Antibody Fv designs against a clostridial 4Fe-4S binding protein

The target was a 4Fe-4S binding protein from Clostridia: MTCHFKILLNEKWCKDCGICAAYCPKTVLVINEMKKLIVAGEEKCIGCGLCEFRCPDMAITVEKREVK

The starting Fv, numbered sequentially along each chain, was: VH: QVQLVQSGAEVKKPGASVKVSCKASGYTFTDYFISWVRQAPGQGIEWMGWILPLLGRTNYAQKVQGRVTMTTDRSTSTAYMDLRSLRSDDTAVYYCAREAEVVVGFDDDDDNKYVWGQGTTVTVSS VL: DVVMTQSPLSLPVTLGQPASISCRSSQSLLDDDGDSDLNWFQQRPGQSPRRLIYKASNRDSGVPDRFSGSGSGTDFTLKISRVEAEDVGFYYCMQDAYLYPTFGGGTKVEIK

Predicted starting complex, target first:
């Protein structure tokens, strides 16, 4: 299983609004039962950047991993 | 109605480049991914990559990484696929396709369709 | 590298009879919502592909209800309840659960 991207979440800035999860085409970002944003499927991230673009608090960054 | 119209057939020599265009109409161009695939004669379908016009982000299949560039022109609602250093095994019909999922806004439109262009035949021979 | 394996490769059918096409993936296609990111495409002779089914079992708009998809995880089936003459062509499964989408090798459906 290869993770091509990593998702960096700034927990101080994130308000758990769920906007990034709503726009994630691969269900990588989800709001759990505790109403907290979690990265549930980082290996499925396609690097589109919609979560970065949509976050009103600028709390999320998508970085490309070194892939072997 | 959603429509993707591609440029015409191309005949190229090995080592040349080809640029296929894909003009979109009937929807908001930036709201959807555009994928490119190809189908060699008598073969199945091979995914080549996608572009997200909203952000200009791309993802390319490893087999063509380094030889392909996908771009868009938002003012003409046109996607482009540029394949360089052509080989005979690049001979195929190339398709653009609009992926079904909306990536911008809160559009509850029933248009959840994966729409394909008509295809562009690229023949690479000496 | 998710390998998609279809069977049969060729499926001669009698008009009006059911047809069934199998697709197996080398890795689970389940997402966190419990859906499987498996699509079925139809390619009629001389035409571009057309999506029939998404997320394993949902028909695209305008697709006749004689087409149905089923399965989850790694094993999937496309069924045509009563084959019509217009159903001749190739059928492909495709996964888009991972960074690199992959297609099955295709199944040729023809009227015998």

All structures and binding changes here were computed predictions, and none was measured in the lab.

Trial 1. Heavy-chain Trp50Val + light-chain Leu30Glu was a predicted loss for binding against the starting design, which remained the template. Trp50 had rested on target Ile46 and Cys48, and the Leu30 backbone had hydrogen-bonded to target Lys44. The variant could not be placed reliably. Losing the broad indole surface was a plausible cause, though neither replacement was tested alone.

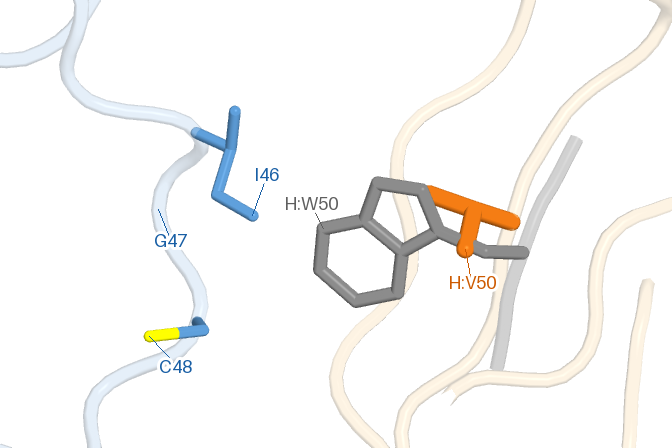
Heavy-chain Trp50Val, with the old side chain in gray, the new one in orange and target Ile46, Gly47 and Cys48 in blue. Only one of the repeated predictions is pictured each time, with dashes for its possible hydrogen bonds; the text follows the consensus of the predictions, so the two can differ.

Trial 2. After heavy-chain Leu52Val + Leu55Tyr + Arg57Glu, predicted binding deteriorated sharply, and no dependable complex emerged. Leu52 had contacted target Leu50, while Leu55 had covered target Gly49, Leu50 and Phe53. Arg57 had bonded to the target's Gly47 backbone and formed a salt bridge with its Glu52. The charge reversal may have introduced repulsion just as the neighboring hydrophobic fit was disturbed.

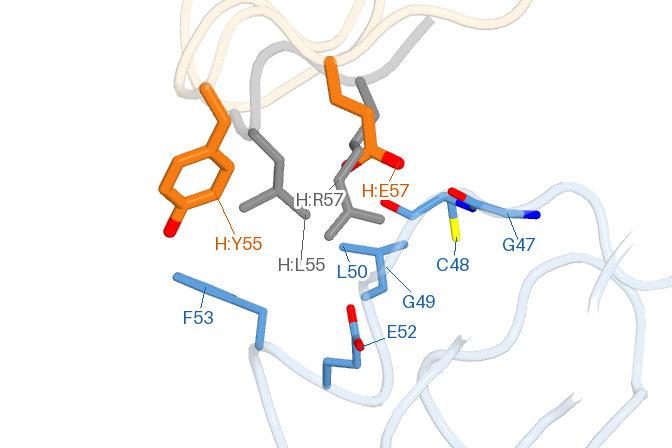
Heavy-chain Leu55Tyr + Arg57Glu near target Gly47, Leu50, Glu52 and Phe53, with the variant laid onto the earlier pose.

Trial 3. Relative to the template, heavy-chain Phe33Leu + Val104Gln was expected to bind worse, and its position on the target was uncertain. Phe33 had lain against target Pro25, Ile46 and Cys48, whereas Val104 had only grazed target Tyr23 and Arg54. That made the lost aromatic ring the likelier culprit.

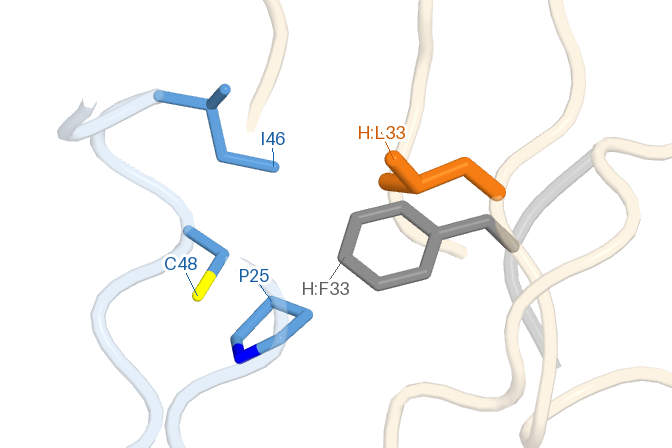
Heavy-chain Phe33Leu beside target Pro25, Ile46 and Cys48.

Trial 4. For heavy-chain Asn59Phe, modelled binding was steady. Asn59 had made no lasting contact, and the new ring reached target Cys3 and Phe5. Heavy-chain Gln62 also gained a bond to the target's Met1 backbone. However, light-chain Tyr98 left target Lys44, and light-chain Leu99 traded target His4 for Cys3. Gains and losses seemed to cancel, and the template was unchanged.

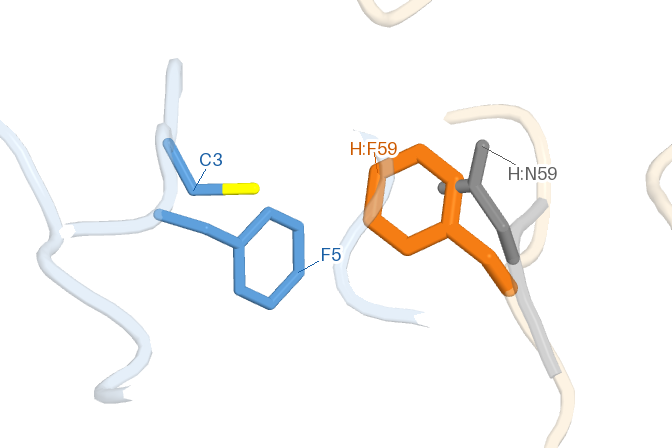
Heavy-chain Asn59Phe beside target Cys3 and Phe5.

Trial 5. The predicted effect of heavy-chain Leu55Phe + light-chain Tyr100Ser was much weaker binding, with no trustworthy pose. A rigid ring may have fitted target Gly49, Leu50 and Phe53 less well than leucine had. Serine was also probably too small to preserve Tyr100's contact with target His4.

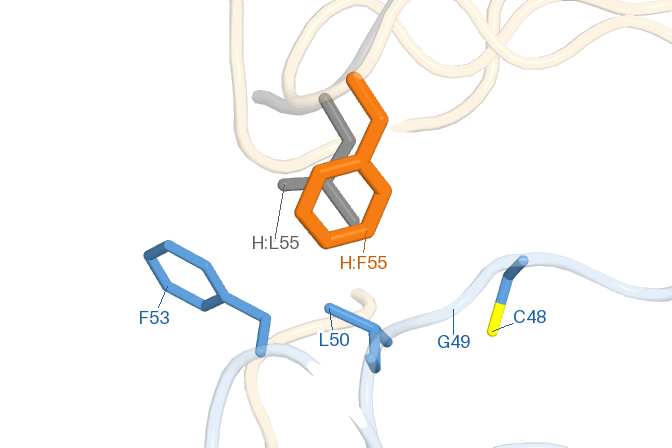
Heavy-chain Leu55Phe near target Cys48, Gly49, Leu50 and Phe53.

Trial 6. Heavy-chain Gly105Leu + Phe106Leu was a non-event for predicted binding and was not retained. Neither original residue in this CDR-H3 stretch had touched the target consistently. Leu105 reached target Ala22 and Tyr23, while Leu106 stayed unengaged, so extra packing there brought no evident benefit.

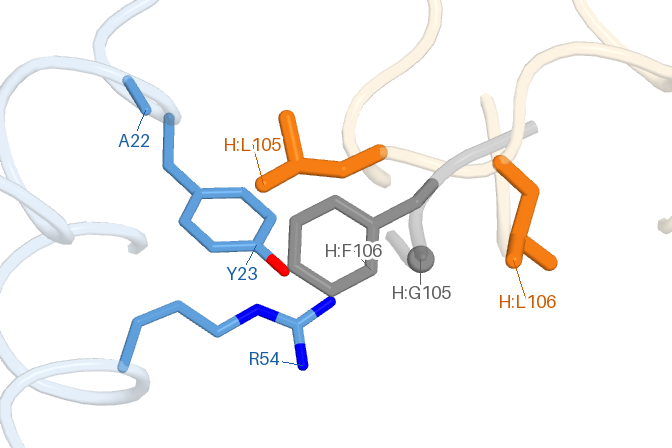
Heavy-chain Gly105Leu + Phe106Leu with target Ala22, Tyr23 and Arg54.

Trial 7. After light-chain Ala97Trp, computed binding deteriorated. Alanine had only brushed target Lys44, and the tryptophan variant had no reliable placement, so the contacts did not explain the result.

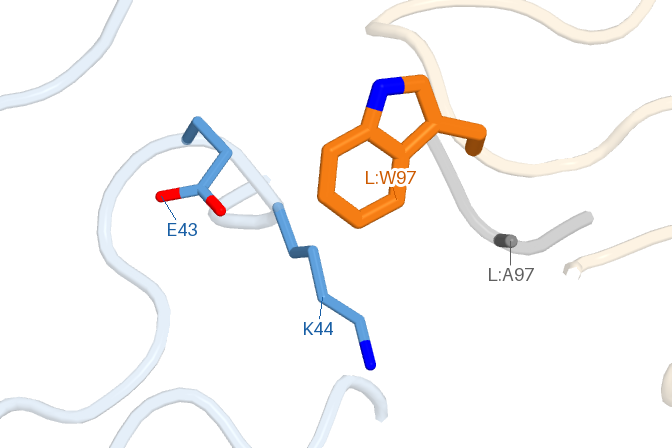
Light-chain Ala97Trp near target Glu43 and Lys44.

Trial 8. Relative to the template, heavy-chain Asn59Phe + light-chain Asp33Gln + Asp37Trp was expected to bind better, and it became the new template. Phe59 again met target Cys3 and Phe5. Gln33 lightly touched target Thr27, as aspartate had, along with Val30 and Ala40. Trp37 settled against target Lys26, where Asp37 had held no contact; an indole can suit the long hydrocarbon stem of lysine.

Elsewhere, heavy-chain Phe33 reached target Leu50, and the heavy-chain Val103 backbone bonded to target Arg54. In the light chain, Asp31 took over from Leu30 and Tyr98 at target Lys44, and Leu99 left target His4. Since Asn59Phe alone had been neutral, the gain probably required at least one light-chain replacement.

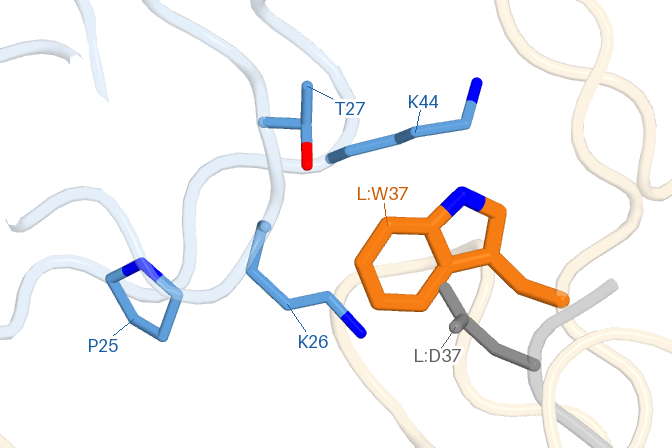
Light-chain Asp37Trp with target Pro25, Lys26, Thr27 and Lys44.

Trial 9. For light-chain Ala97Tyr, predicted binding was higher, and the replacement joined the template. Alanine had skimmed target Lys26 and Lys44, whereas tyrosine lay against Glu43 and Lys44 and hydrogen-bonded to Glu43. Light-chain Asp31 gained a salt bridge with target Lys44, although the heavy-chain contacts from Leu55 to target Gly49 and Val103 to target Arg54 lapsed. A ring with a polar tip apparently suited this charged pair better than the bulkier tryptophan, though that had been tried on an earlier template.

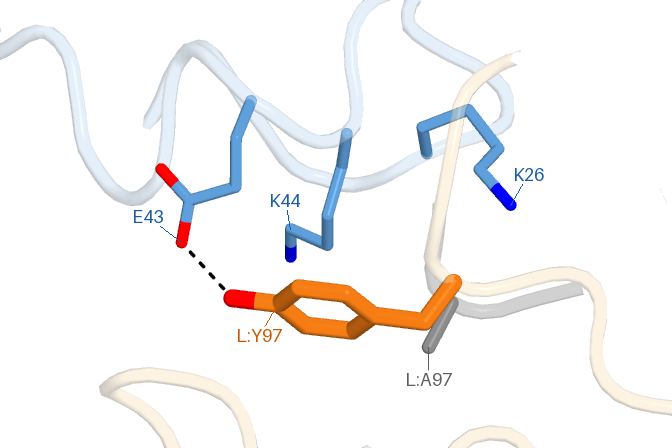
Light-chain Ala97Tyr with target Lys26, Glu43 and Lys44.

Trial 10. The modelled effect of heavy-chain Val104Tyr + light-chain Tyr98Arg was far weaker binding. Val104 had been marginally in touch with target Ala22, and Tyr104 leaned on target Arg54. Arg98 grazed target Glu43, where Tyr98 had held no stable contact, and heavy-chain Leu55 regained target Gly49. These added contacts did not account for the drop.

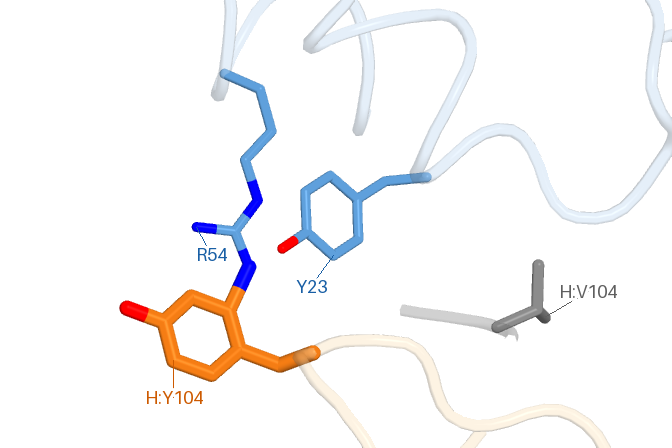
Heavy-chain Val104Tyr near target Tyr23 and Arg54, with the old binder laid onto the new pose.

Trial 11. Light-chain Asp32Ile was a predicted loss for binding. Aspartate had only just reached target Ala40 and Gly41, and isoleucine sat more firmly on Ala40. The contacts gave no clear reason, though this CDR-L1 position may have preferred a polar side chain.

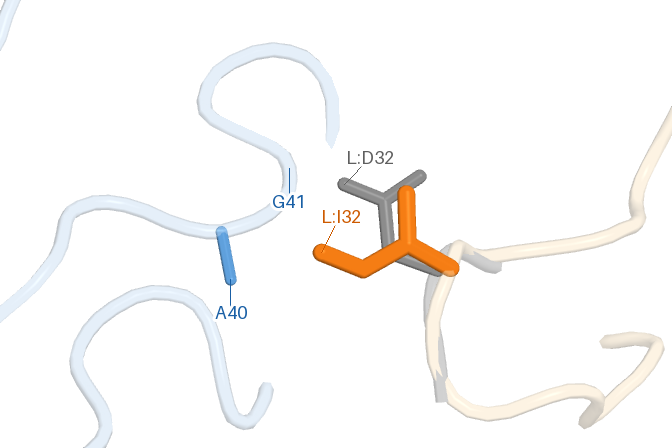
Light-chain Asp32Ile beside target Ala40 and Gly41.

Trial 12. After heavy-chain Leu52Ala, predicted binding deteriorated greatly, and the complex could no longer be modelled with confidence. A methyl group presumably could not replace leucine's packing against target Leu50. This single replacement suggested that shortening the same side chain had also contributed in trial 2.

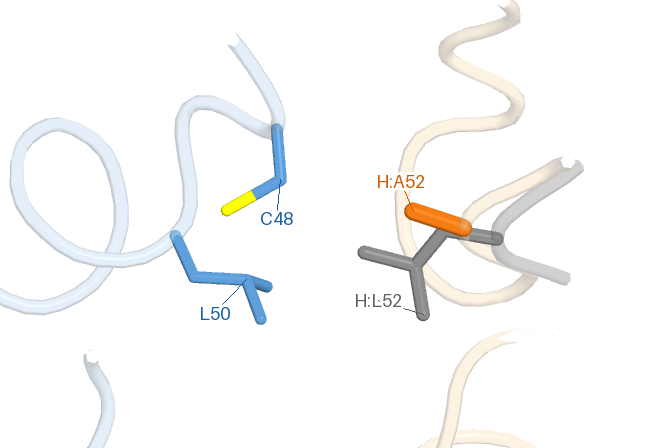
Heavy-chain Leu52Ala near target Cys48 and Leu50.

Trial 13. Relative to the template, heavy-chain Val103Thr + light-chain Leu99Ala was expected to bind better, and both were carried forward. Threonine kept valine's contact with target Tyr23. Ala99 held target Phe5 and Ile46 but exchanged Cys3 for His4, and the light-chain Tyr97 backbone bonded to target Lys26. In the heavy chain, Phe59 also moved from target Cys3 to His4, Leu55 regained target Gly49, and Arg57 and Gln62 lost bonds to the target backbone at Cys48 and Met1, respectively. The smaller residue at 99 may have allowed closer seating, but its effect was not isolated.

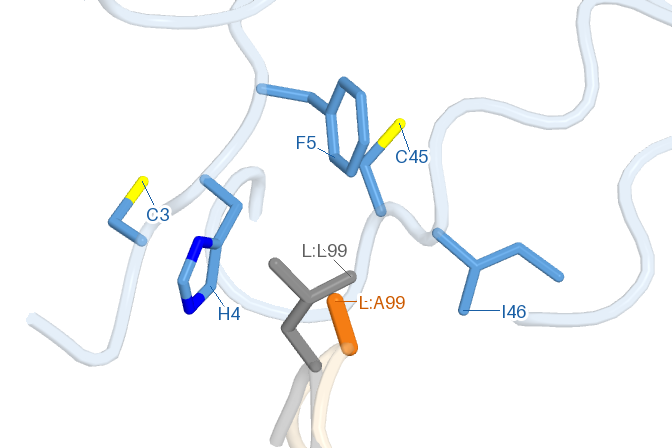
Light-chain Leu99Ala with target Cys3, His4, Phe5, Cys45 and Ile46.

Trial 14. For heavy-chain Leu54Gln + Leu55Ile, computed binding was much lower. Gln54 gave up leucine's packing on target Phe53 for a hydrogen bond to target Arg54. Ile55 kept target Gly49 and Phe53 but lost Leu50, and light-chain Gln33 lost a bond to target Lys44. The new polar contact apparently could not make up for the reduced hydrophobic cover.

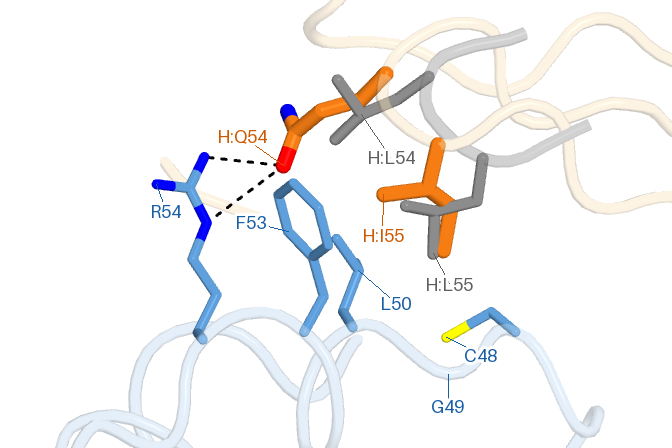
Heavy-chain Leu54Gln + Leu55Ile near target Gly49, Leu50, Phe53 and Arg54.

Trial 15. The predicted effect of heavy-chain Thr103Ile + light-chain Tyr97Arg was considerably weaker binding. Position 103 shifted from target Tyr23 to Leu50. Arg97 still lay along target Glu43 and Lys44 and formed a salt bridge with Glu43, but tyrosine's hydrogen bonds to Glu43 and Lys26 disappeared. Light-chain Ala99 gained a backbone bond to target Glu43 while leaving Ile46, and light-chain Tyr98 left target Thr2. Either replacement could have unsettled the fit.

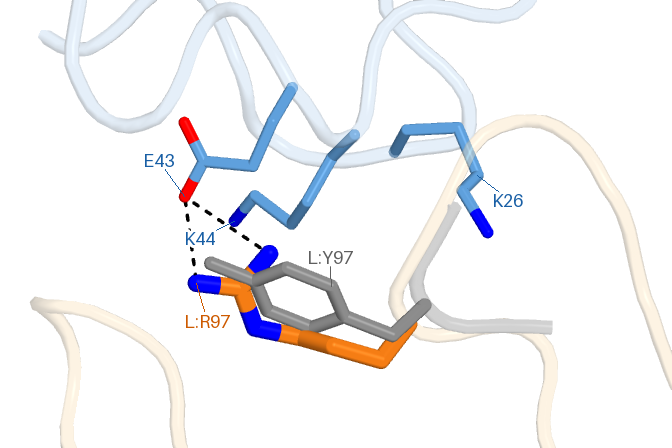
Light-chain Tyr97Arg with target Lys26, Glu43 and Lys44.

Trial 16. Heavy-chain Leu54Arg was a loss for modelled binding. It removed the packing on target Phe53 and brought a positive charge close to target Arg54, while heavy-chain Thr103 lost target Tyr23. As with glutamine, uncovering Phe53 probably mattered, here with repulsion added.

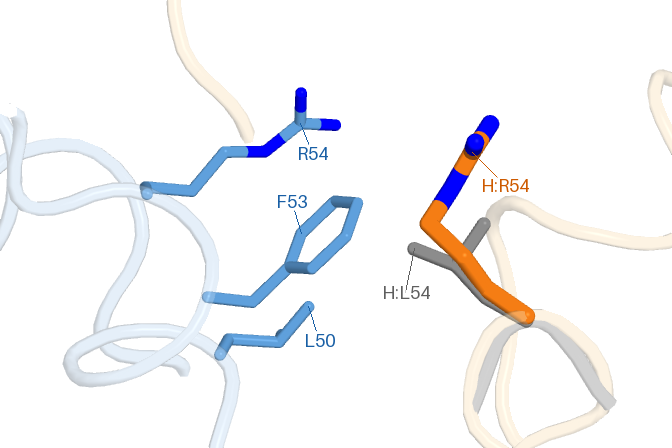
Heavy-chain Leu54Arg near target Leu50, Phe53 and Arg54.

Trial 17. After heavy-chain Phe33Glu + light-chain Asp31Asn + Tyr98Trp, predicted binding deteriorated severely, leaving no credible pose. Glutamate was probably ill suited to the nonpolar surface of target Pro25, Ile46 and Cys48 that Phe33 had covered. Asparagine lacked the charge for Asp31's salt bridge with target Lys44, and Tyr98 had rested on target Thr2 and Glu43. The three effects could not be separated.

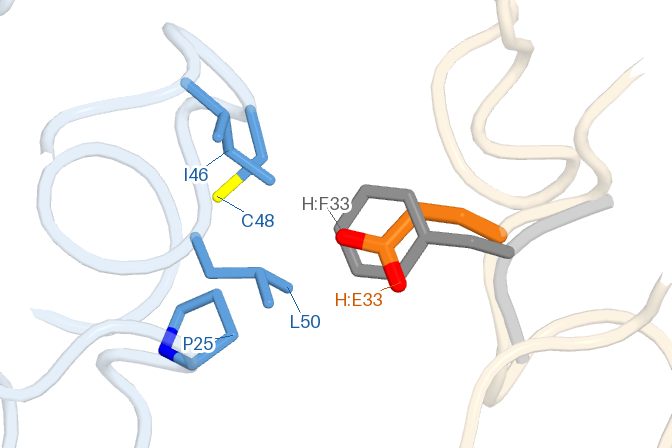
Heavy-chain Phe33Glu near target Pro25, Ile46, Cys48 and Leu50, with the variant laid onto the earlier pose.

The best design came from trial 13 and carried heavy-chain Asn59Phe + Val103Thr and light-chain Asp33Gln + Asp37Trp + Ala97Tyr + Leu99Ala. It had a confidently modelled interface and was predicted to bind far better than the start.

Its sequence was: VH: QVQLVQSGAEVKKPGASVKVSCKASGYTFTDYFISWVRQAPGQGIEWMGWILPLLGRTFYAQKVQGRVTMTTDRSTSTAYMDLRSLRSDDTAVYYCAREAEVTVGFDDDDDNKYVWGQGTTVTVSS VL: DVVMTQSPLSLPVTLGQPASISCRSSQSLLDDQGDSWLNWFQQRPGQSPRRLIYKASNRDSGVPDRFSGSGSGTDFTLKISRVEAEDVGFYYCMQDYYAYPTFGGGTKVEIK

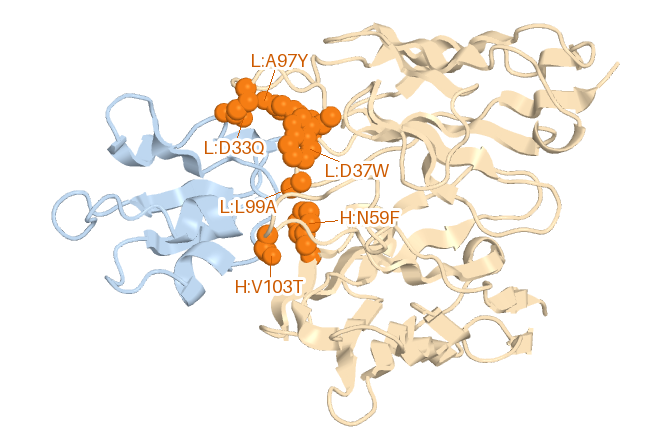
The final complex, with the target in pale blue, the binder in pale orange and side chains that differ from the start as orange spheres.

The predictions favored a hydrophobic heavy-chain core: aromatic Phe33 and Trp50 over target Ile46 and Cys48, and leucines at 52, 54 and 55 over target Leu50 and Phe53. Beside it, heavy-chain Arg57 paired with target Glu52 and Thr103 met target Tyr23. Target His4 and Phe5 accommodated heavy-chain Phe59 together with a small light-chain Ala99.

Around target Lys26, Glu43 and Lys44, the predictions favored light-chain rings and polar partners: Trp37 against both lysines, Tyr97 bonded to Glu43, and acidic Asp31 and neutral Gln33 at Lys44. They argued against shortening heavy-chain Leu52, placing a positive charge near target Arg54, and using light-chain Ile32 or Trp97. Variants that reshaped the core or made it polar were all predicted to bind worse, though most carried several replacements.